Q: The target is adenine phosphoribosyltransferase from Caldilineae.

Target sequence: MIPPHLLTPYPVELAGVRRQLPRVEIAPGVVIAILNILGDVELTEAVAQALVDRLPAEAEALAVPEAKALPLCYAMAVKSGLPYVVLRKACKPYMTGAISAEVVSITTGQPQMLWLDGRDIAKVQGKQVLVVDDVISTGSTLQGARQLLHEAGAQVWGSAAIMTEGDPAAWADVIALGNLPVWIVSSQ

Starting binder: SKYLAAARRPLGQDDATWSIIDANGDETPIEDVDDYDFEFVHAFMSADEDGNPYINGIYIAEKKQ

Co-folded model of the target and the binder:
Amino acid sequence: MIPPHLLTPYPVELAGVRRQLPRVEIAPGVVIAILNILGDVELTEAVAQALVDRLPAEAEALAVPEAKALPLCYAMAVKSGLPYVVLRKACKPYMTGAISAEVVSITTGQPQMLWLDGRDIAKVQGKQVLVVDDVISTGSTLQGARQLLHEAGAQVWGSAAIMTEGDPAAWADVIALGNLPVWIVSSQ
Amino acid sequence: SKYLAAARRPLGQDDATWSIIDANGDETPIEDVDDYDFEFVHAFMSADEDGNPYINGIYIAEKKQ
């Protein structure tokens, strides 16, 4: 039985912007908080600037898995002046010369793939690249992104996200503005 | 019946430890994972007492017919 206070919004302050994140019971006794930047101009602009301020001087390009983090990465690219590439979840007919890498999944379903349009290789080849995502929970998409960018001839410096999820100690190497807990509660 | 289940996998390993989580939060190892159908719910990273990362996978488990 979830305590009632865990079903109310979870307050966060990110880059000086306050939001109330909805909490959802995703399984009996398991609650998460949902960060959703889609349609949120004020939050996206603020967190993008804060993440750009934390980029290493060596950063030369950004890479972002589609789709929810696209507005974040675009805003970061504008603010930093860096180019960015999009890692697609499907290979489209117009993506000539595309390369791919498998995302190693914890689930038992079909493997997921990431694709980079062959025309975007030049944007990252020989460059120090950061991978950008909105929330990092397991890092499996990040691992697939690293493999794909390595195949493109990039050097992946690291990654940036608005928030990590779970135990912040697991994410010490990620540039992040905060961490979202996962609540697992026993009935009393 | 449907049960809450967890799979815990140390980072860098292929094998996970699977368990059923009861209403008291007590975990009982699953002896044969092939007895269940699993529906993925969520996953997140934790660190053990020594700082070693592991992935928590949360599932809904249902015994096969």

A: All structures here, and all verdicts on whether a swap helps, harms or preserves binding, are computed rather than measured.

Q: How does the binder fare with A47V/I55T?

A: It ranks better and becomes the parent sequence. On binder strand 4, A47 touches target A169 and makes a backbone hydrogen bond to D167; valine trades that bond for packing across D167, A169 and A170. On strand 5, T55 keeps isoleucine's contact with target I106 and adds T138. Either broader fit could explain the gain.

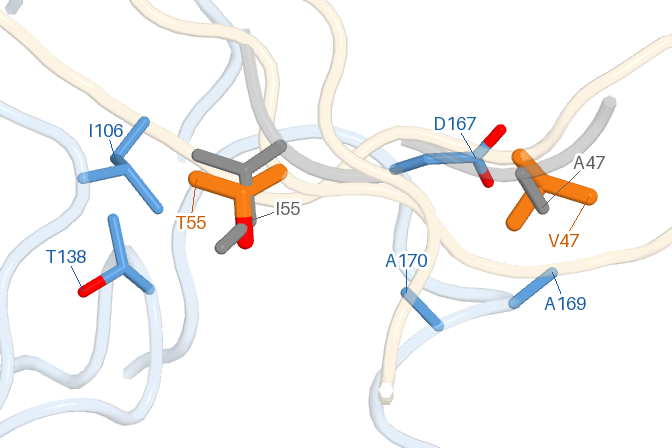
A47V/I55T with target I106, T138, D167, A169 and A170; old side chains are gray, new ones orange and target residues blue. Here and below, any dashes link polar atoms that lie close in one sampled model; a bond that most other predictions lack is treated as absent in the text.

Q: What about F38Q/A43V?

A: Predicted binding is sharply reduced. In the parent sequence's strand 4, F38 has no lasting target contact, while A43 grazes target S137, T138 and E165. The mutant cannot be placed reliably. Valine may crowd the interface, or losing the aromatic ring may unsettle the binder's fold.

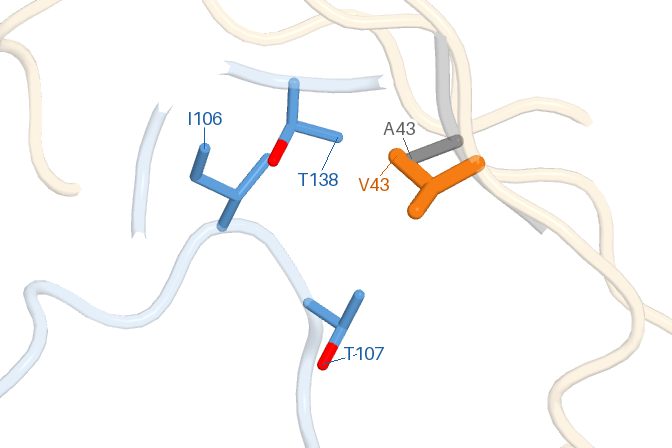
A43V with target I106, T107 and T138.

Q: And F40R/A43M?

A: This ranks far worse, with no dependable bound arrangement. Binder F40 rests against target T107, and arginine replaces its ring with a flexible, charged chain. Methionine also needs more room than binder A43. Either could be responsible.

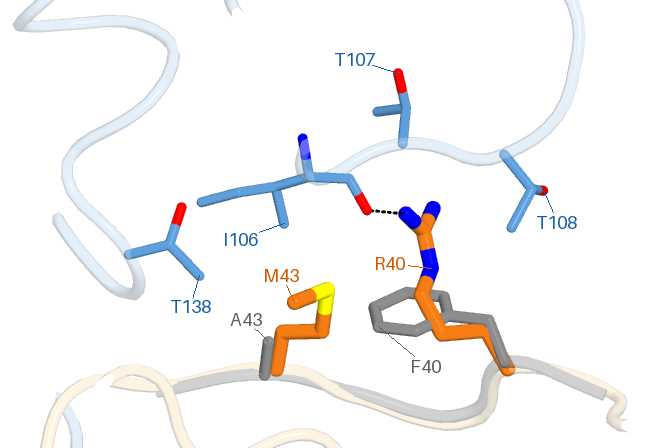
F40R/A43M beside target I106, T107, T108 and T138.

Q: What does A23P/T55I do?

A: It ranks worse. In a binder loop, proline keeps alanine's backbone hydrogen bond to target S187 and adds one to S186. Binder I55 retains target I106 but loses T138. Elsewhere, binder F40 gains target I106, and binder V47 leaves target D167. The losses may outweigh the gains, or proline may strain the loop.

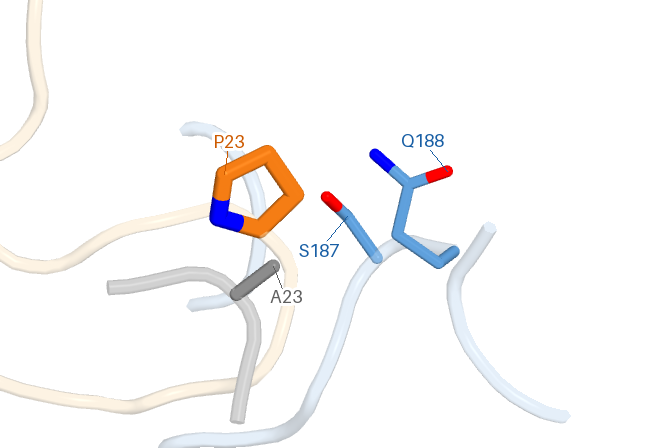
A23P with target S187 and Q188.

Q: How about F44N/I58V?

A: Predicted binding falls steeply, and the binder's placement becomes uncertain. Its F44, on strand 4, covers target G166, V182 and I184, whereas its I58, on strand 5, only brushes V30 and I184. Putting a small amide on that largely nonpolar patch seems the likelier cause.

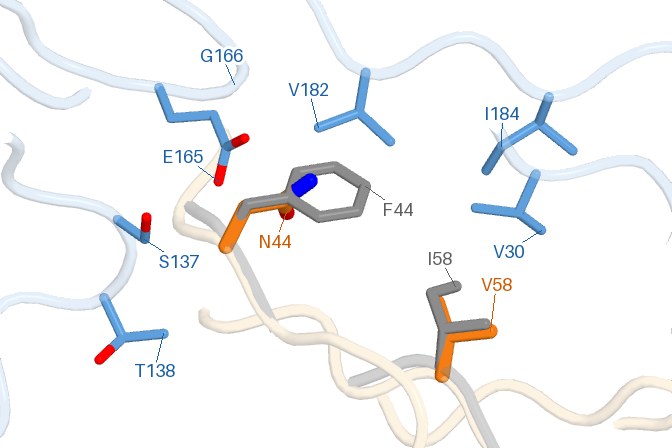
F44N/I58V overlaid on the parent sequence's pose, with target V30, S137, T138, E165, G166, V182 and I184.

Q: Where does H42Y/V47A rank?

A: Worse than the parent sequence. On binder strand 4, tyrosine reproduces histidine's packing with target I26, I32 and E165, and its hydrogen bond to E165. Binder A47 keeps target D167 but gives up A169 and A170, although binder P53 picks up A170. The reduced coverage at position 47 is a plausible cost.

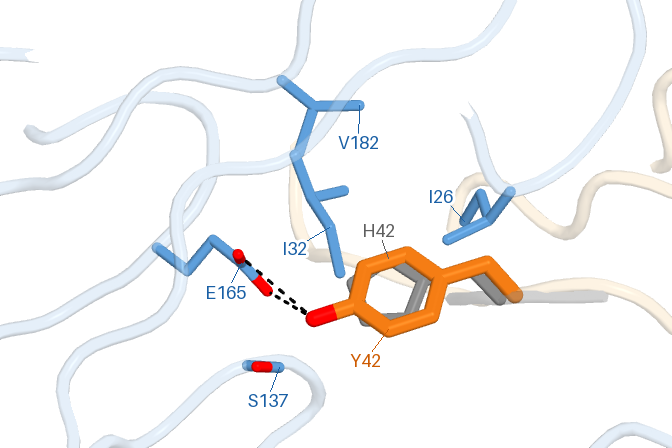
H42Y among target I26, I32, S137, E165 and V182.

Q: What happens with L4F/Y59I?

A: The mutant ranks far worse. On binder strand 5, Y59 hydrogen-bonds to the backbone of target I106; isoleucine has no hydroxyl and hardly reaches it. On strand 1, position 4 moves from target V30 to A27 and P28. Other contacts rearrange too, so the missing bond may be only part of the explanation.

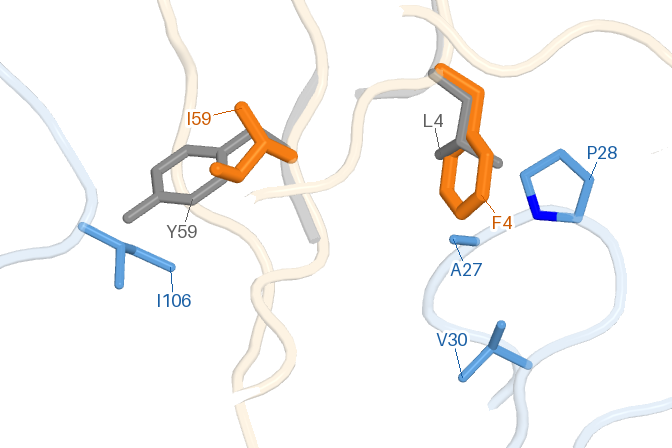
L4F/Y59I with target A27, P28, V30 and I106, the old binder superimposed on the new pose.

Q: And L4F/R9P?

A: Predicted binding is greatly reduced, and no trustworthy complex emerges. In the parent sequence, L4 meets target V30 and R9 meets target I106. Proline lacks the backbone NH used in strand pairing and could disrupt strand 1, though L4F, shared with the previous mutant, is also suspect.

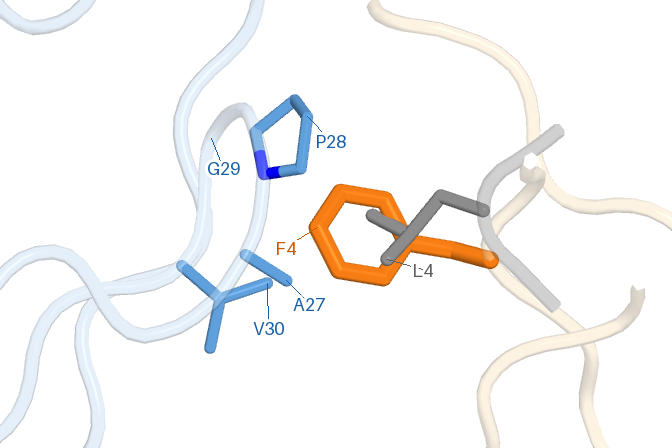
L4F overlaid on the parent sequence's pose, with target A27, P28, G29 and V30.

Q: What comes of V41I/N56K?

A: Predicted binding is improved, and both swaps enter the parent sequence. On binder strand 4, isoleucine meets target I26 and A27 as valine does, perhaps filling that nonpolar spot more fully. On strand 5, N56 has no persistent partner, while lysine just reaches target I184. These small differences don't clearly explain the gain.

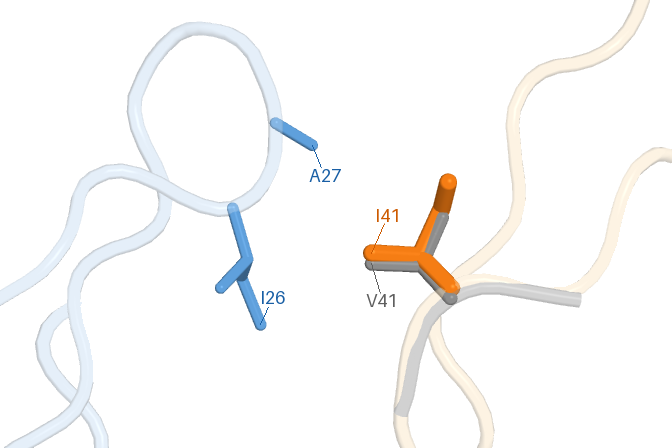
V41I against target I26 and A27.

Q: How does L4M/T55M compare?

A: It ranks much worse. Binder M4 keeps target V30 and adds P28, while binder M55 touches target I106 as well as T138, threonine's partner in this parent sequence. The added contacts don't account for the drop, though long, flexible side chains can be costly to hold still.

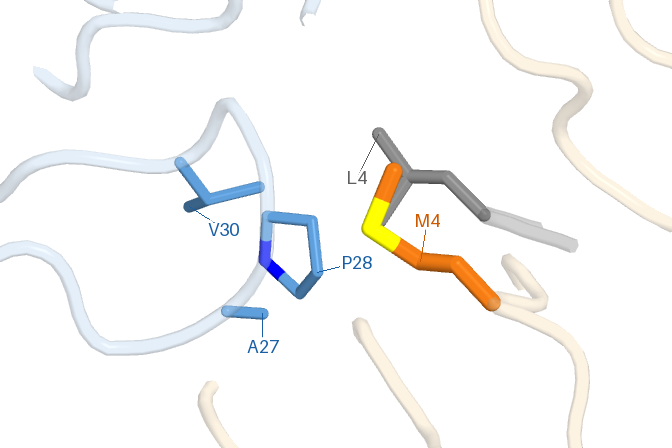
L4M with target A27, P28 and V30.

Q: What about A43I/K56R?

A: Predicted binding is heavily reduced. Binder R56 skims target I184 just as lysine does. Binder I43, however, presses on target I106 and T138, where alanine makes only glancing contacts. Valine, methionine and isoleucine here all accompany large drops, suggesting limited room, although none is tested alone.

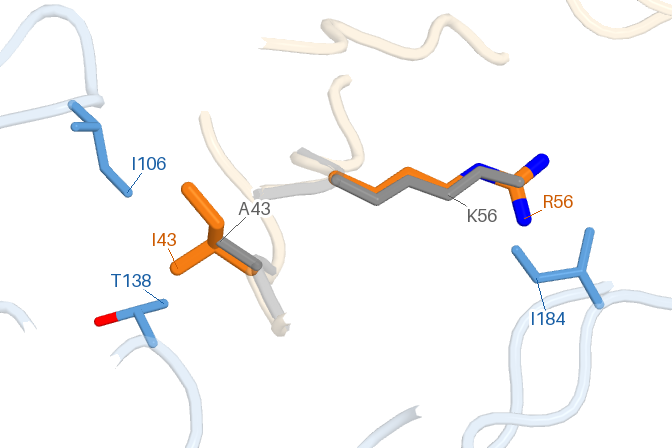
A43I/K56R with target I106, T138 and I184.

Q: And I41M/V47H?

A: That pair ranks far worse. Binder M41 holds target I26 but loses A27. Binder H47 keeps valine's partners, target D167, A169 and A170, and adds a hydrogen bond to D167. Poorer packing at 41, or the cost of burying a polar ring at 47, might outweigh that bond.

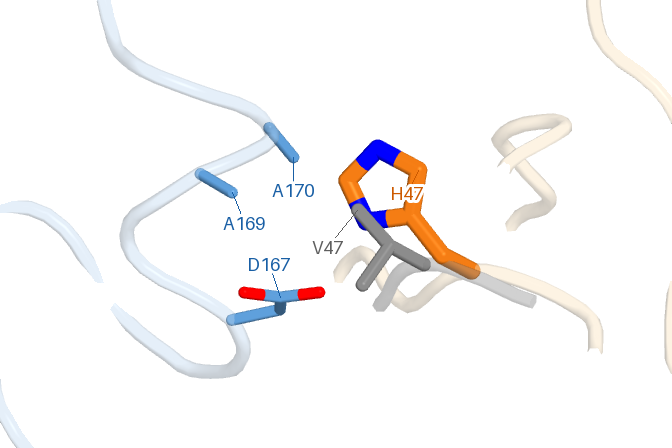
V47H beside target D167, A169 and A170.

Q: What is the result of L4V/S46E?

A: It ranks better and takes over as the parent sequence. Binder position 4 shifts from target V30 to A27 and P28, while binder I58 takes up V30. On strand 4, E46 grazes target D167 and A170, like serine. Binder A23 gains a backbone hydrogen bond to target S186 and contact with Q188. The benefit may come from this wider resettling, and neither swap can take sole credit.

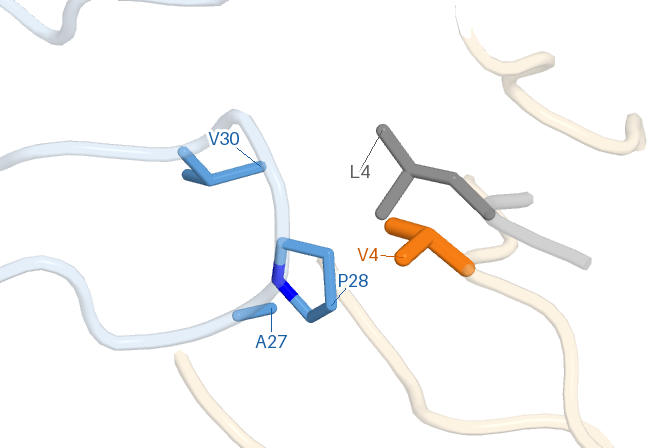
L4V with target A27, P28 and V30.

Q: How does V47W/T55N do?

A: It ranks far worse, and its docking is unresolved. Binder V47 sits against target A169 and A170, and binder T55 against target I106 and T138. Tryptophan may be too bulky for that helical surface, while asparagine lacks threonine's methyl group and strand-favoring branch.

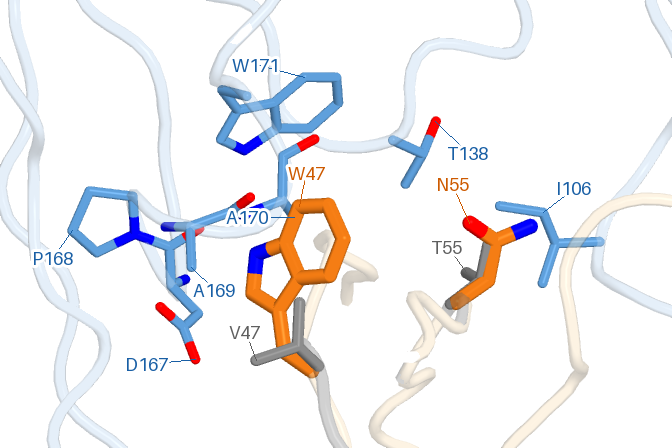
V47W/T55N overlaid on the parent sequence's pose, with target I106, T138 and D167 through W171.

Q: What about E46Q/V47M?

A: Predicted binding is essentially unchanged, so the parent sequence stays. Binder Q46 keeps only glutamate's faint contact with target D167. Binder M47 covers target A169 and A170 like valine and adds D167, suggesting that a pliable nonpolar chain is tolerated there.

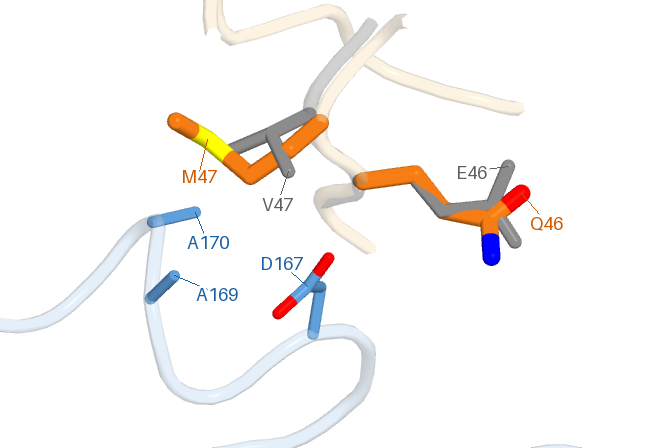
E46Q/V47M with target D167, A169 and A170.

Q: And R9Y/F44R?

A: The mutant ranks much worse, with no reliable placement. It replaces binder R9, which touches target I106 and hydrogen-bonds to its backbone, and binder F44, which lies over target E165, G166 and V182. Despite the nearby glutamate, arginine may suit this patch as poorly as asparagine seems to.

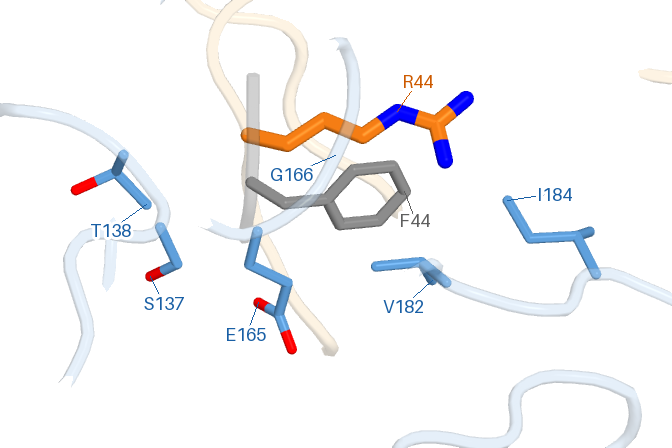
F44R among target S137, T138, E165, G166, V182 and I184.

Q: What does I21N/V47N give?

A: A large reduction in predicted binding. On binder strand 2, I21 leans on target I184, while asparagine finds no stable partner. Binder N47 only skims target D167 and A169, losing valine's packing, and binder A23 lets go of target S186 through Q188. Both swaps turn hydrophobic contacts polar, probably loosening the interface.

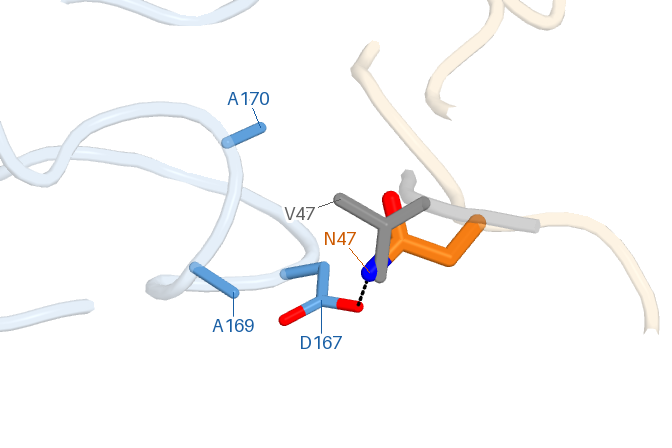
V47N with target D167, A169 and A170.

Q: How about G25A/E46F?

A: It ranks far worse. On binder strand 3, position 25 goes from brushing target I184 through S186 to touching P28. Binder F46 leaves glutamate's marginal spot for target G166, V182 and I184, while binder F44 picks up target V30. Binder I21 loses target I184, and binder A23 loses its backbone bonds. This suggests the binder slides into a less favorable alignment.

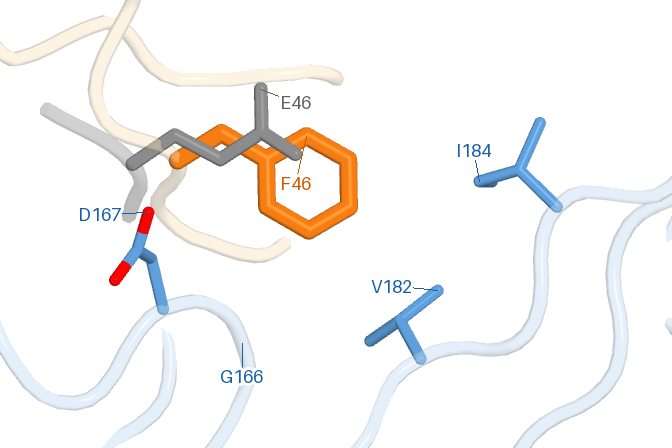
E46F with target G166, D167, V182 and I184.

Q: Which design comes out best overall?

A: The one carrying L4V/V41I/S46E/A47V/I55T/N56K. It ranks far better than the start, and its interface is predicted with confidence.

Final binder: SKYVAAARRPLGQDDATWSIIDANGDETPIEDVDDYDFEFIHAFMEVDEDGNPYTKGIYIAEKKQ

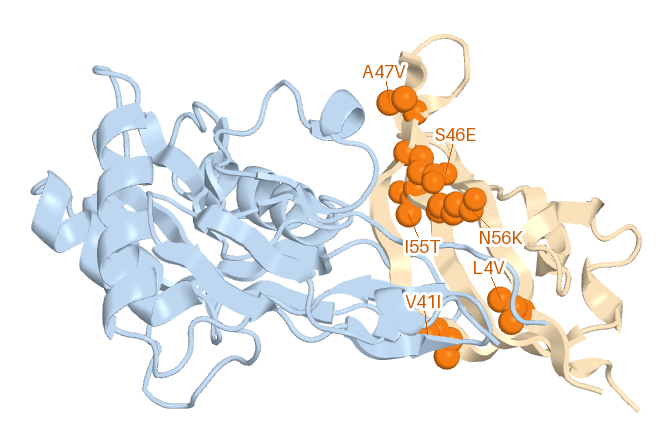
The final complex, with the target pale blue, the binder pale orange and side chains that differ from the start as orange spheres.

Q: What does this target want from a binder?

A: The predictions favor an interface centered on binder strand 4. There, F40 meets target T107, a branched nonpolar I41 meets target I26, H42 hydrogen-bonds to target E165, and aromatic F44 covers target G166 and V182. Binder M45, never swapped, makes backbone bonds to target S137 and D167 and nestles against T138 and W171. Binder position 43 appears best kept small, and 47 nonpolar and moderate in size, facing target A169 and A170.

Around that core, the predictions favor binder R9 and Y59 as hydrogen-bond donors to the backbone of target I106, and a compact T55 beside target I106 and T138. Aliphatic binder residues V4, I21 and I58 cover target P28, I184 and V30 respectively, while the binder's A23 and N24 hydrogen-bond to the target's tail.

They disfavor, on the binder, bulk at 43, polar replacements at 21, 40 or 44, proline at 9, phenylalanine at 46, and rings or asparagine at 47. Because every mutant pairs two swaps, these preferences remain inferences, and extra contacts alone do not ensure a better rank.